Designing a nanobody against a DUF4192 family protein

This site on a DUF4192 family protein from Actinomycetota poses a mixed chemical problem. A leucine-rich helix and a nearby strand present nonpolar side chains, while histidines, charged residues and exposed backbone lie among and around them. A binder has to cover greasy surface without leaving buried polar groups short of partners.

The target sequence is: MPRTVIGLLVPVDPDLPLALHLLPDGSVAISDLLGGGLLGDPEVWVARHGADVRRVLVYRSEPAPDAAPNPRLAALADLLEVAPETVAPVVADVLLLGAGEDGADADVPPLVLATVLHSGWPVSMHVVTPGADREAGDRRW

The starting nanobody, 115 residues long, is: QVQLQESGGGLVQAGGSLRLSCAVSGITFSTLDMYWYRQAPGKQRELVAIILSNGRTVYADSAKGRFTISRDNTKNTVYLQMDNLKPEDTAVYYCNAYDGSRDYWGQGTQVTVSS

In silico complex, binder last:
């Protein structure tokens, strides 16, 4: 049975708001959202806020060699107390998801969402439209 | 024990309005971030609206201009005012709370919009 997850897109372009997306679980939907490039294995963050500790999966597309860093991602990692040695330099749009106990994709954890929203960054919310042939709202997703 | 209790759902004709309420007990309400989700039959759950403890609101594109989230800290209650309802708004609506450590869910309230 297909399921969906809520992800947080952190665009490298600072003029774009951070975006919550409801997307189908799976690498195709993630790749489509990140511009359609080859999707590598996610980076894993251990995020903290008080006693709340969650694993965050960090997906990115293949970076361009000369692309600029994603400064809001770096700031978010700092706010979530992610160990700096686990934060790779990122020069692309990034999608944050939660991790299930088996490492499967899950909704972005509430501590990440709360941190972003309380920081005052602009946030929008979208339903992901899958690939070129997908119709919005079809139950097949 | 923390409890979230939704109310205010029902049957309404397209173009009509409903006001959902979520009463919260067993926890300090003023520090909670509050969320409304919905799930239609055979569809995935989606986030509809958010109101933070500091009053900041965020709306899904499908809700902007039609739905208003608000809170009353003296009544420990969050509201979702839904105007100009459409059949595609038919769903079970859930409130959700985050206290900085755990999240909590209500049992949901049914909203049915007839054409």
């Amino acid at each position: 049975m297909p399921r969906t997850v809520i992800g947080l897109l952190v665009p490298v372009d600072p003029d774009l708001p951070l975006a919550l997306h409801l997307l189908p679980d799976g690498s195709v939907a993630i790749s489509d959202l990140l511009g359609g490039g080859l999707l590598g294995d996610p980076e894993v963050w251990v995020a903290r806020h008080g006693a709340d500790v969650r694993r965050v999966l960090v997906y990115r597309s293949e970076p361009a060699p000369d692309a600029a860093p994603n400064p809001r991602l770096a700031a978010l990692a700092d706010l979530l107390e992610v160990a700096p040695e686990t934060v790779a330099p990122v020069v692309a749009d990034v999608l944050l998801l939660g991790a299930g106990e088996d490492g499967a994709d899950a909704d972005v954890p509430p501590l990440v969402l709360a941190t972003v929203l309380h920081s005052g960054w602009p946030v929008s919310m979208h339903v992901v439209t899958p690939g070129a042939d997908r119709e919005a709202g079809d139950r097949r997703w | 024990q923390v409890q979230l209790q939704e109310s205010g759902g029902g049957l309404v004709q397209a173009g009509g309005s409903l006001r959902l309420s979520c009463a919260v007990s067993g926890i300090t309400f003023s520090t909670l971030d509050m969320y409304w989700y919905r799930q239609a039959p055979g569809k995935q759950r989606e986030l509809v609206a958010i109101i933070l403890s500091n009053g900041r609101t965020v709306y899904a594109d499908s809700a902007k201009g039609r739905f208003t989230i608000s809170r009353d800290n003296t009544k420990n209650t969050v509201y979702l005012q839904m105007d100009n309802l459409k059949p595609e708004d038919t769903a079970v609506y859930y409130c959700n709370a985050y206290d900085g450590s755990r999240d909590y869910w209500g049992q949901g309230t049914q909203v049915t919009v007839s054409s």

All structures and binding outcomes here are computed predictions rather than measurements. Residues are numbered sequentially along each chain, not by an antibody scheme. In each round, script-chosen mutations are applied to the best design so far, called the reference.

In the starting model, the binder's D33 (CDR1), I50 and L52 (CDR2) and Y98 (CDR3) meet the target helix, and its R56 (CDR2) reaches the loop beyond. Binder L47, V58 and A60 gather around target M125 on the strand, whose backbone forms a hydrogen bond with that of binder D61.

Round 1 tests L52W+Y98I. Against the target, the variant is predicted to perform far worse than the reference. Binder L52 lies against target L117 and H118, while binder Y98 hydrogen bonds to target D52 and covers P110, L111 and A114. The variant cannot be placed reliably. Tryptophan adds bulk and isoleucine removes a ring and hydroxyl, so either could be responsible.

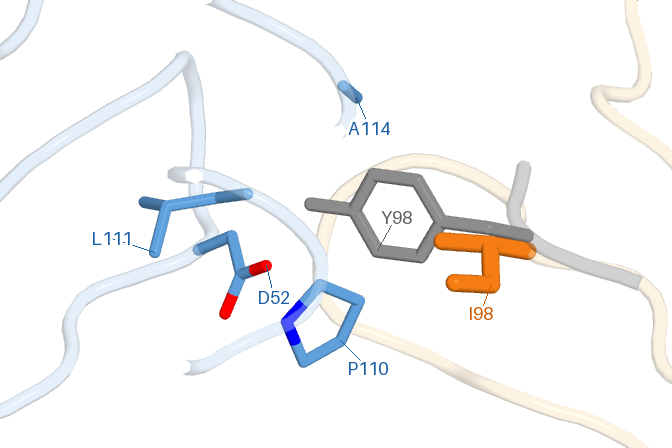
Y98I overlaid on the earlier pose, with the old side chain gray, the new one orange and target D52, P110, L111 and A114 blue. Dashes in these pictures mark polar contacts in a single prediction; the description keeps to bonds found in a majority of the models.

Round 2 makes D33G+R56M. Benchmarked against the reference, it ranks far lower for predicted binding. Binder D33 normally hydrogen bonds to target H118, and binder R56 to the backbone of target L117 and W121. Neither replacement has a side chain able to reproduce those bonds, which may be why no dependable complex emerges.

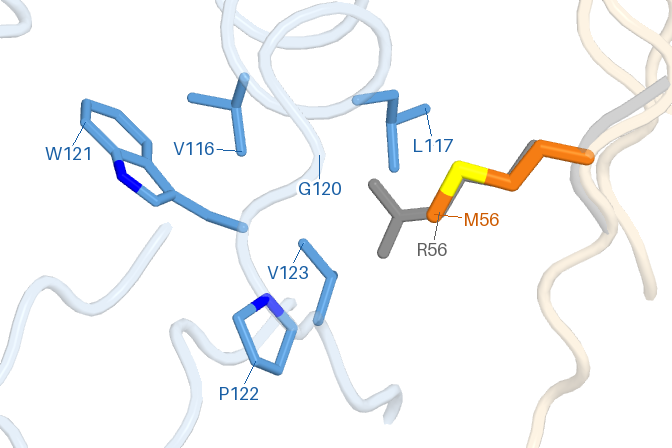
R56M overlaid on the earlier pose, near target L117, G120 and W121.

In round 3, the R56F variant is a far weaker predicted binder than the reference. Its position on the target is uncertain, and here the change at binder R56 stands alone. Arginine can donate hydrogen bonds to backbone carbonyls where the target helix ends, and a phenyl ring presumably leaves them unpartnered.

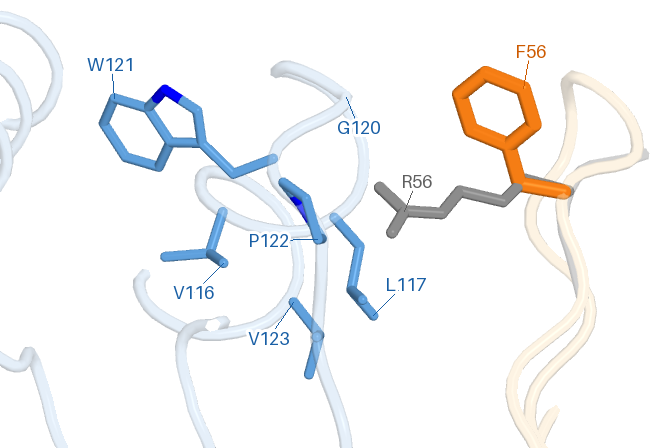
R56F superimposed on the earlier pose, beside target L117, G120 and W121.

Round 4 brings S53R+G100P, which performs far worse than the reference in the prediction. Binder S53 only grazes target H118, and binder G100 in CDR3 only grazes target H49 and D52, so the old contacts do not explain why the variant has no trustworthy placement. Arginine might crowd the interface, or proline might restrict the loop.

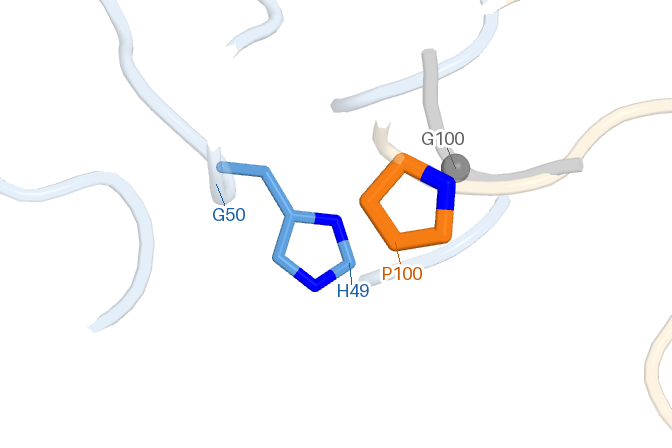
G100P with target H49 and G50.

Round 5 pairs Y98R+G100T. Compared with the reference, it ranks far lower for computed binding, with no convincing bound arrangement. Arginine could in principle pair with target D52, but it would also bring charge to the nonpolar patch that binder Y98 covers. The threonine's share in the result is unknown.

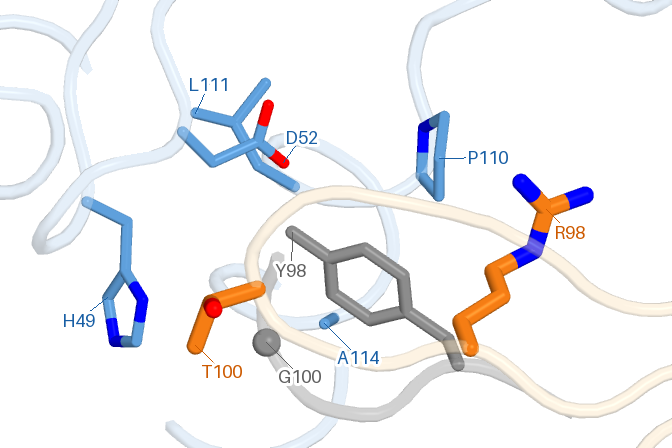
Y98R+G100T overlaid on the earlier pose, with target H49, D52, P110, L111 and A114.

In round 6, the S53T+V58R variant is expected to be a far weaker binder than the reference. The model cannot settle where it sits. Binder V58 in CDR2 rests on target M125, and a long, charged side chain there seems a likelier cause than the small change at the fringe near target H118, though neither is tested alone.

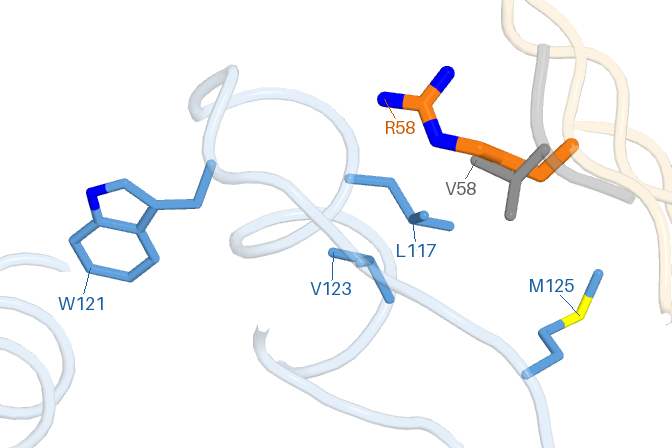
V58R among target L117, W121, V123 and M125.

Round 7 introduces R56D+S101T. Against the target, it is predicted to perform far worse than the reference, and its placement is unreliable. Binder S101 in CDR3 merely brushes target D52 and R54. At binder position 56, aspartate offers a negative charge to carbonyl oxygens that need donors, a plausible mismatch.

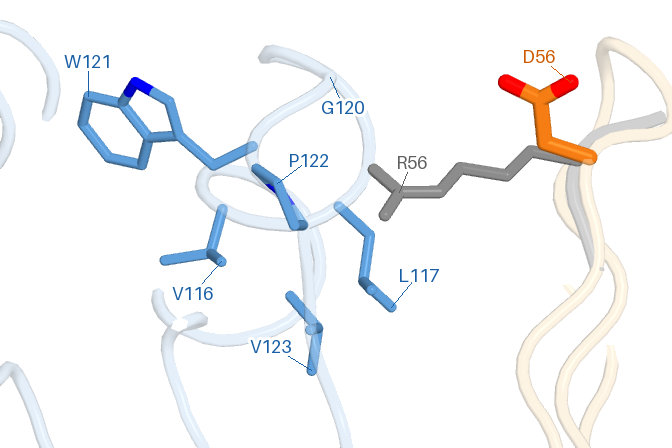
R56D laid over the earlier pose, near target L117, G120 and W121.

Round 8 tests V58Y, which ranks lower than the reference for predicted binding. The tyrosine keeps the contact with target M125 and also reaches target L117, hydrogen bonding to its backbone. However, the binder shifts, and its R56 loses the bond to the backbone of target W121. The larger ring appears to gain its contacts by disturbing an existing fit.

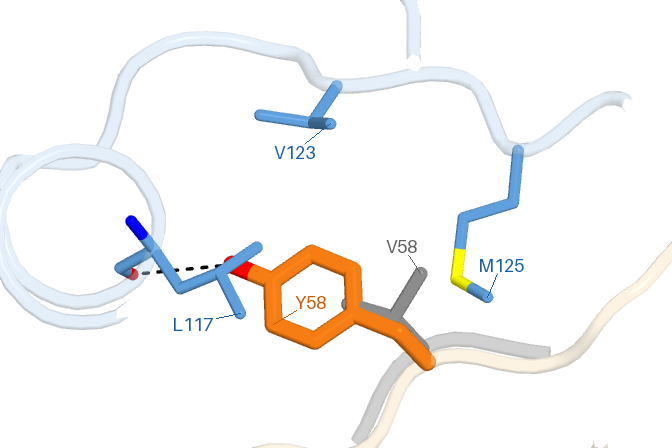
V58Y with target L117, V123 and M125.

In round 9, the R56L variant is modelled as a far weaker binder than the reference, without a credible docked position. Like phenylalanine, leucine cannot donate side-chain hydrogen bonds to the backbone of target L117 and W121. The two single mutations suggest that nonpolar bulk is no substitute for those bonds.

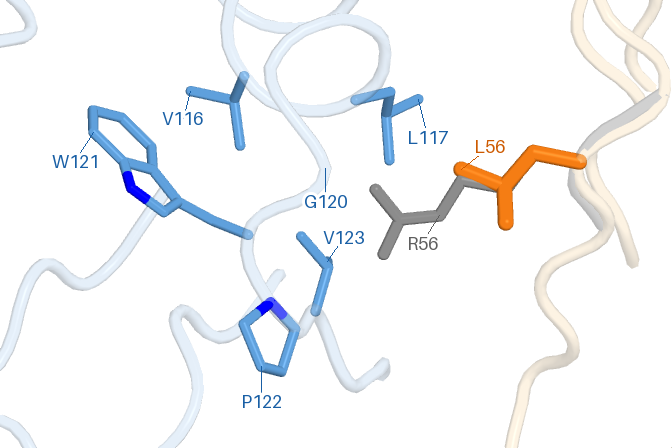
R56L overlaid on the earlier pose, beside target L117, G120 and W121.

Round 10 combines D33F+S101L, predicted to perform far worse against the target than the reference. No reliable complex is found. Phenylalanine removes the carboxylate that bonds to target H118, while leucine puts a greasy group near the target's charged D52 and R54. Either could matter, and the starting design remains the reference.

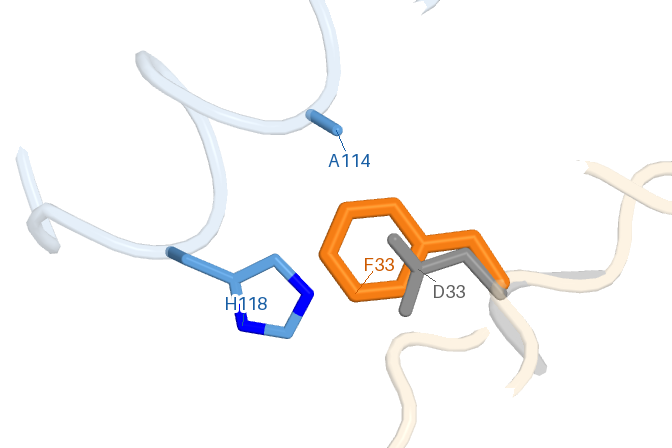
D33F superimposed on the earlier pose, with target A114 and H118.

Round 11 makes I50P+L52M. Benchmarked against the reference, it ranks higher for predicted binding. Binder P50 keeps the contact with target L117 and adds M125, while binder M52 keeps target L117 and H118 and adds A114. Elsewhere, binder V58 gains target L117 and binder E46 gains target V127. A compact ring and a flexible chain may let CDR2 fit the nonpolar surface more closely, although their contributions cannot be separated. Both mutations carry forward in the new reference.

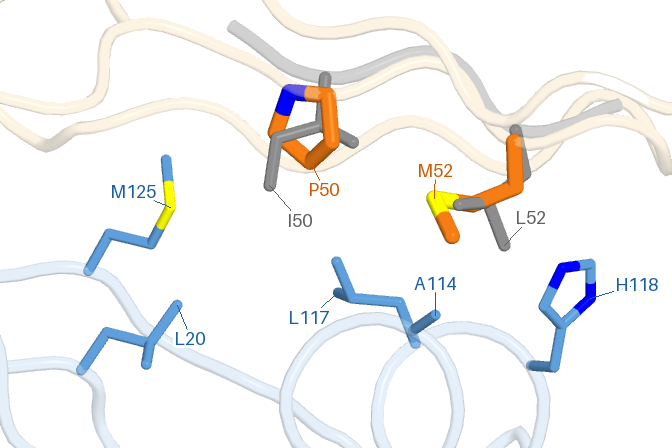
I50P+L52M with target A114, L117, H118 and M125.

In round 12, the S53E variant is about the same as the reference in predicted binding. Glutamate leans on target H118, which serine hardly reaches, but the added contact brings no evident benefit. Perhaps it only offsets the cost of partly drawing a charge out of water. Serine stays.

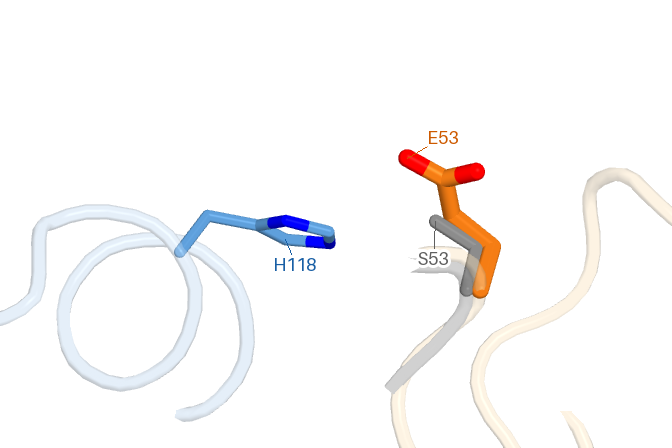
S53E beside target H118.

Round 13 tests V58M. Against the target, it is predicted to perform worse than the reference. Methionine meets the same target residues as valine: L117, V123 and M125. Farther away, binder Q44 moves from target T4 to R3, and binder D103 gains a salt bridge to target R54. Binder R45 loses its bridge to target D107, and binder E46 leaves target V127. The longer side chain may nudge the binder without covering any new residue itself.

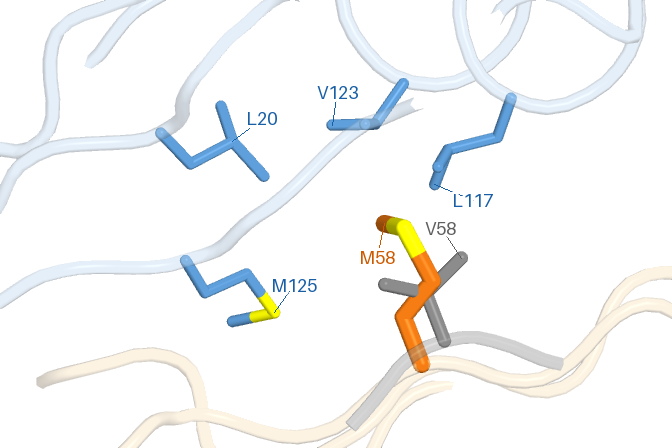
V58M among target L20, L117, V123 and M125.

Round 14 introduces R56W+G100R, which ranks far below the reference for computed binding and cannot be positioned with confidence. Tryptophan has a hydrogen bond donor, but its rigid ring probably cannot match arginine's reach to the backbone of target L117 and W121. The new arginine near target H49 and D52 may also contribute.

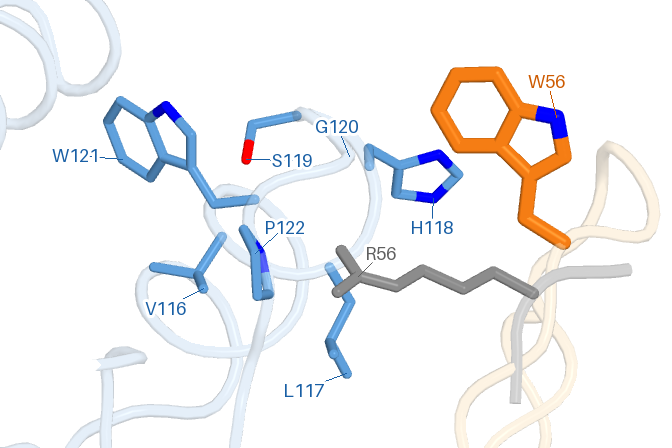
R56W near target L117, H118, G120 and W121.

In round 15, the G100F variant is a stronger predicted binder than the reference. Where glycine scarcely meets target H49, A51 and D52, phenylalanine lies against target H49, L111, A114 and H118. The ring seems to fill unused space beside the helix, outweighing the loss of the contacts from binder R45 and E46 to target D107 and V127. G100F joins the reference.

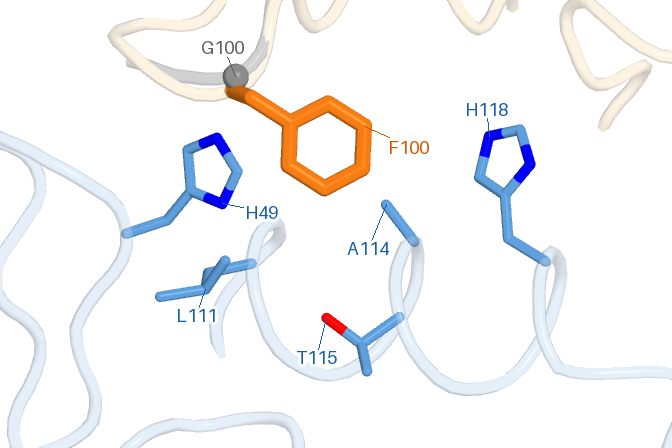
G100F with target H49, L111, A114, T115 and H118.

Round 16 makes P50L, predicted to perform far worse against the target than the reference. Leucine still touches target L117 but loses M125. Binder Y35 also parts from target L113, and the backbone bond between binder D61 and target M125 disappears. Proline's compact shape or backbone constraint may help the binder seat against helix and strand together.

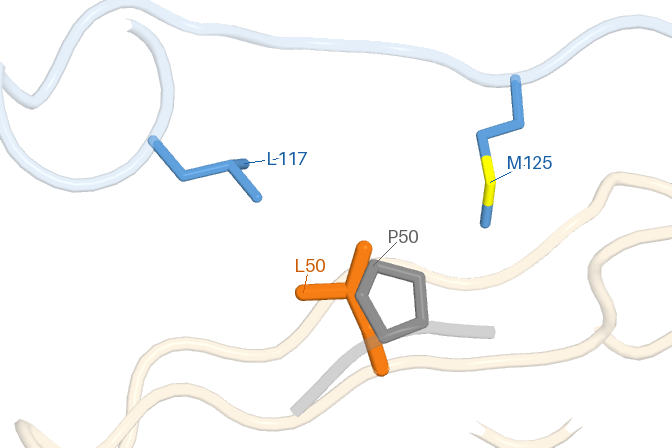
P50L with target L117 and M125.

Round 17 pairs Y98H+S101A. Set against the reference, it ranks far lower for predicted binding. Binder H98 retains only target P110, losing L111, A114 and the hydrogen bond to target D52, and binder F100 slips off target H118. Binder A101 is as marginal as the serine it replaces, so the smaller, more polar ring is the likelier cause.

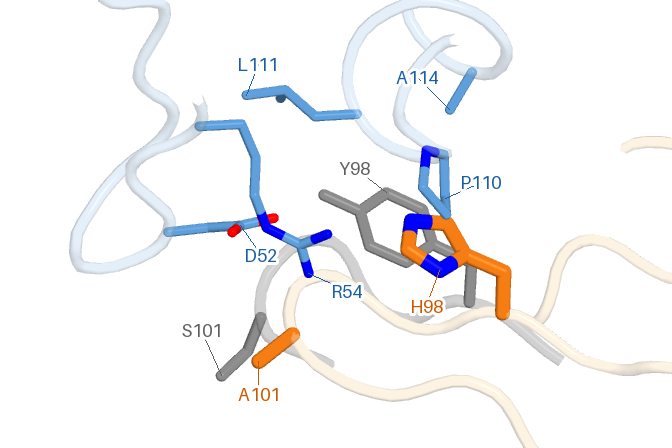
Y98H+S101A with target D52, R54, P110, L111 and A114.

In round 18, the Y98F+F100D variant is expected to be a far weaker binder than the reference. Binder F98 keeps the nonpolar contacts but lacks the hydroxyl that bonds to target D52. Binder D100 trades the ring's broad coverage for a hydrogen bond to target H49. Binder R45 regains its bridge to target D107, and binder S101 engages target D52 and R54, but these gains apparently fall short. The two mutations' costs cannot be told apart.

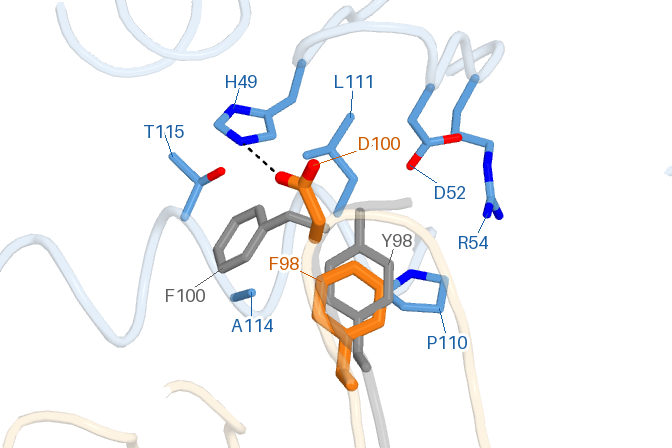
Y98F+F100D with target H49, D52, R54, P110, L111 and A114.

The best design overall is I50P+L52M+G100F, from round 15. It is predicted to bind far better than the start, and its interface is modelled with confidence.

Its sequence is: QVQLQESGGGLVQAGGSLRLSCAVSGITFSTLDMYWYRQAPGKQRELVAPIMSNGRTVYADSAKGRFTISRDNTKNTVYLQMDNLKPEDTAVYYCNAYDFSRDYWGQGTQVTVSS

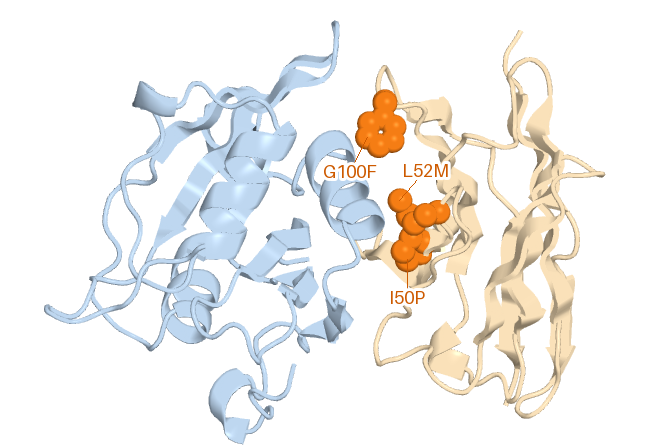
The whole final complex, with the target pale blue, the binder pale orange and the I50P+L52M+G100F side chains as orange spheres.

For this target, the predictions favor close nonpolar coverage of the helix and strand, held in place by specific hydrogen bonds. In the binder's CDR2, that means compact P50 together with flexible M52, plus a small V58, spread over target A114, L117, H118 and M125. In CDR3 they favor two aromatic rings: Y98, which covers the start of the helix while bonding to target D52, and F100, which spans target H49 and the helix. The favored designs also keep binder R56 as a donor to the target backbone, binder D33 as a partner for target H118, and the backbone pairing of binder D61 with target M125. The evidence for D33 and Y98 is less direct, since they change only alongside other mutations.

The predictions argue against replacing binder R56, enlarging V58, putting leucine at position 50, or exchanging the CDR3 rings for smaller or charged groups. An added contact is not enough by itself to improve predicted binding, especially when it comes at the expense of the fit along the helix and strand.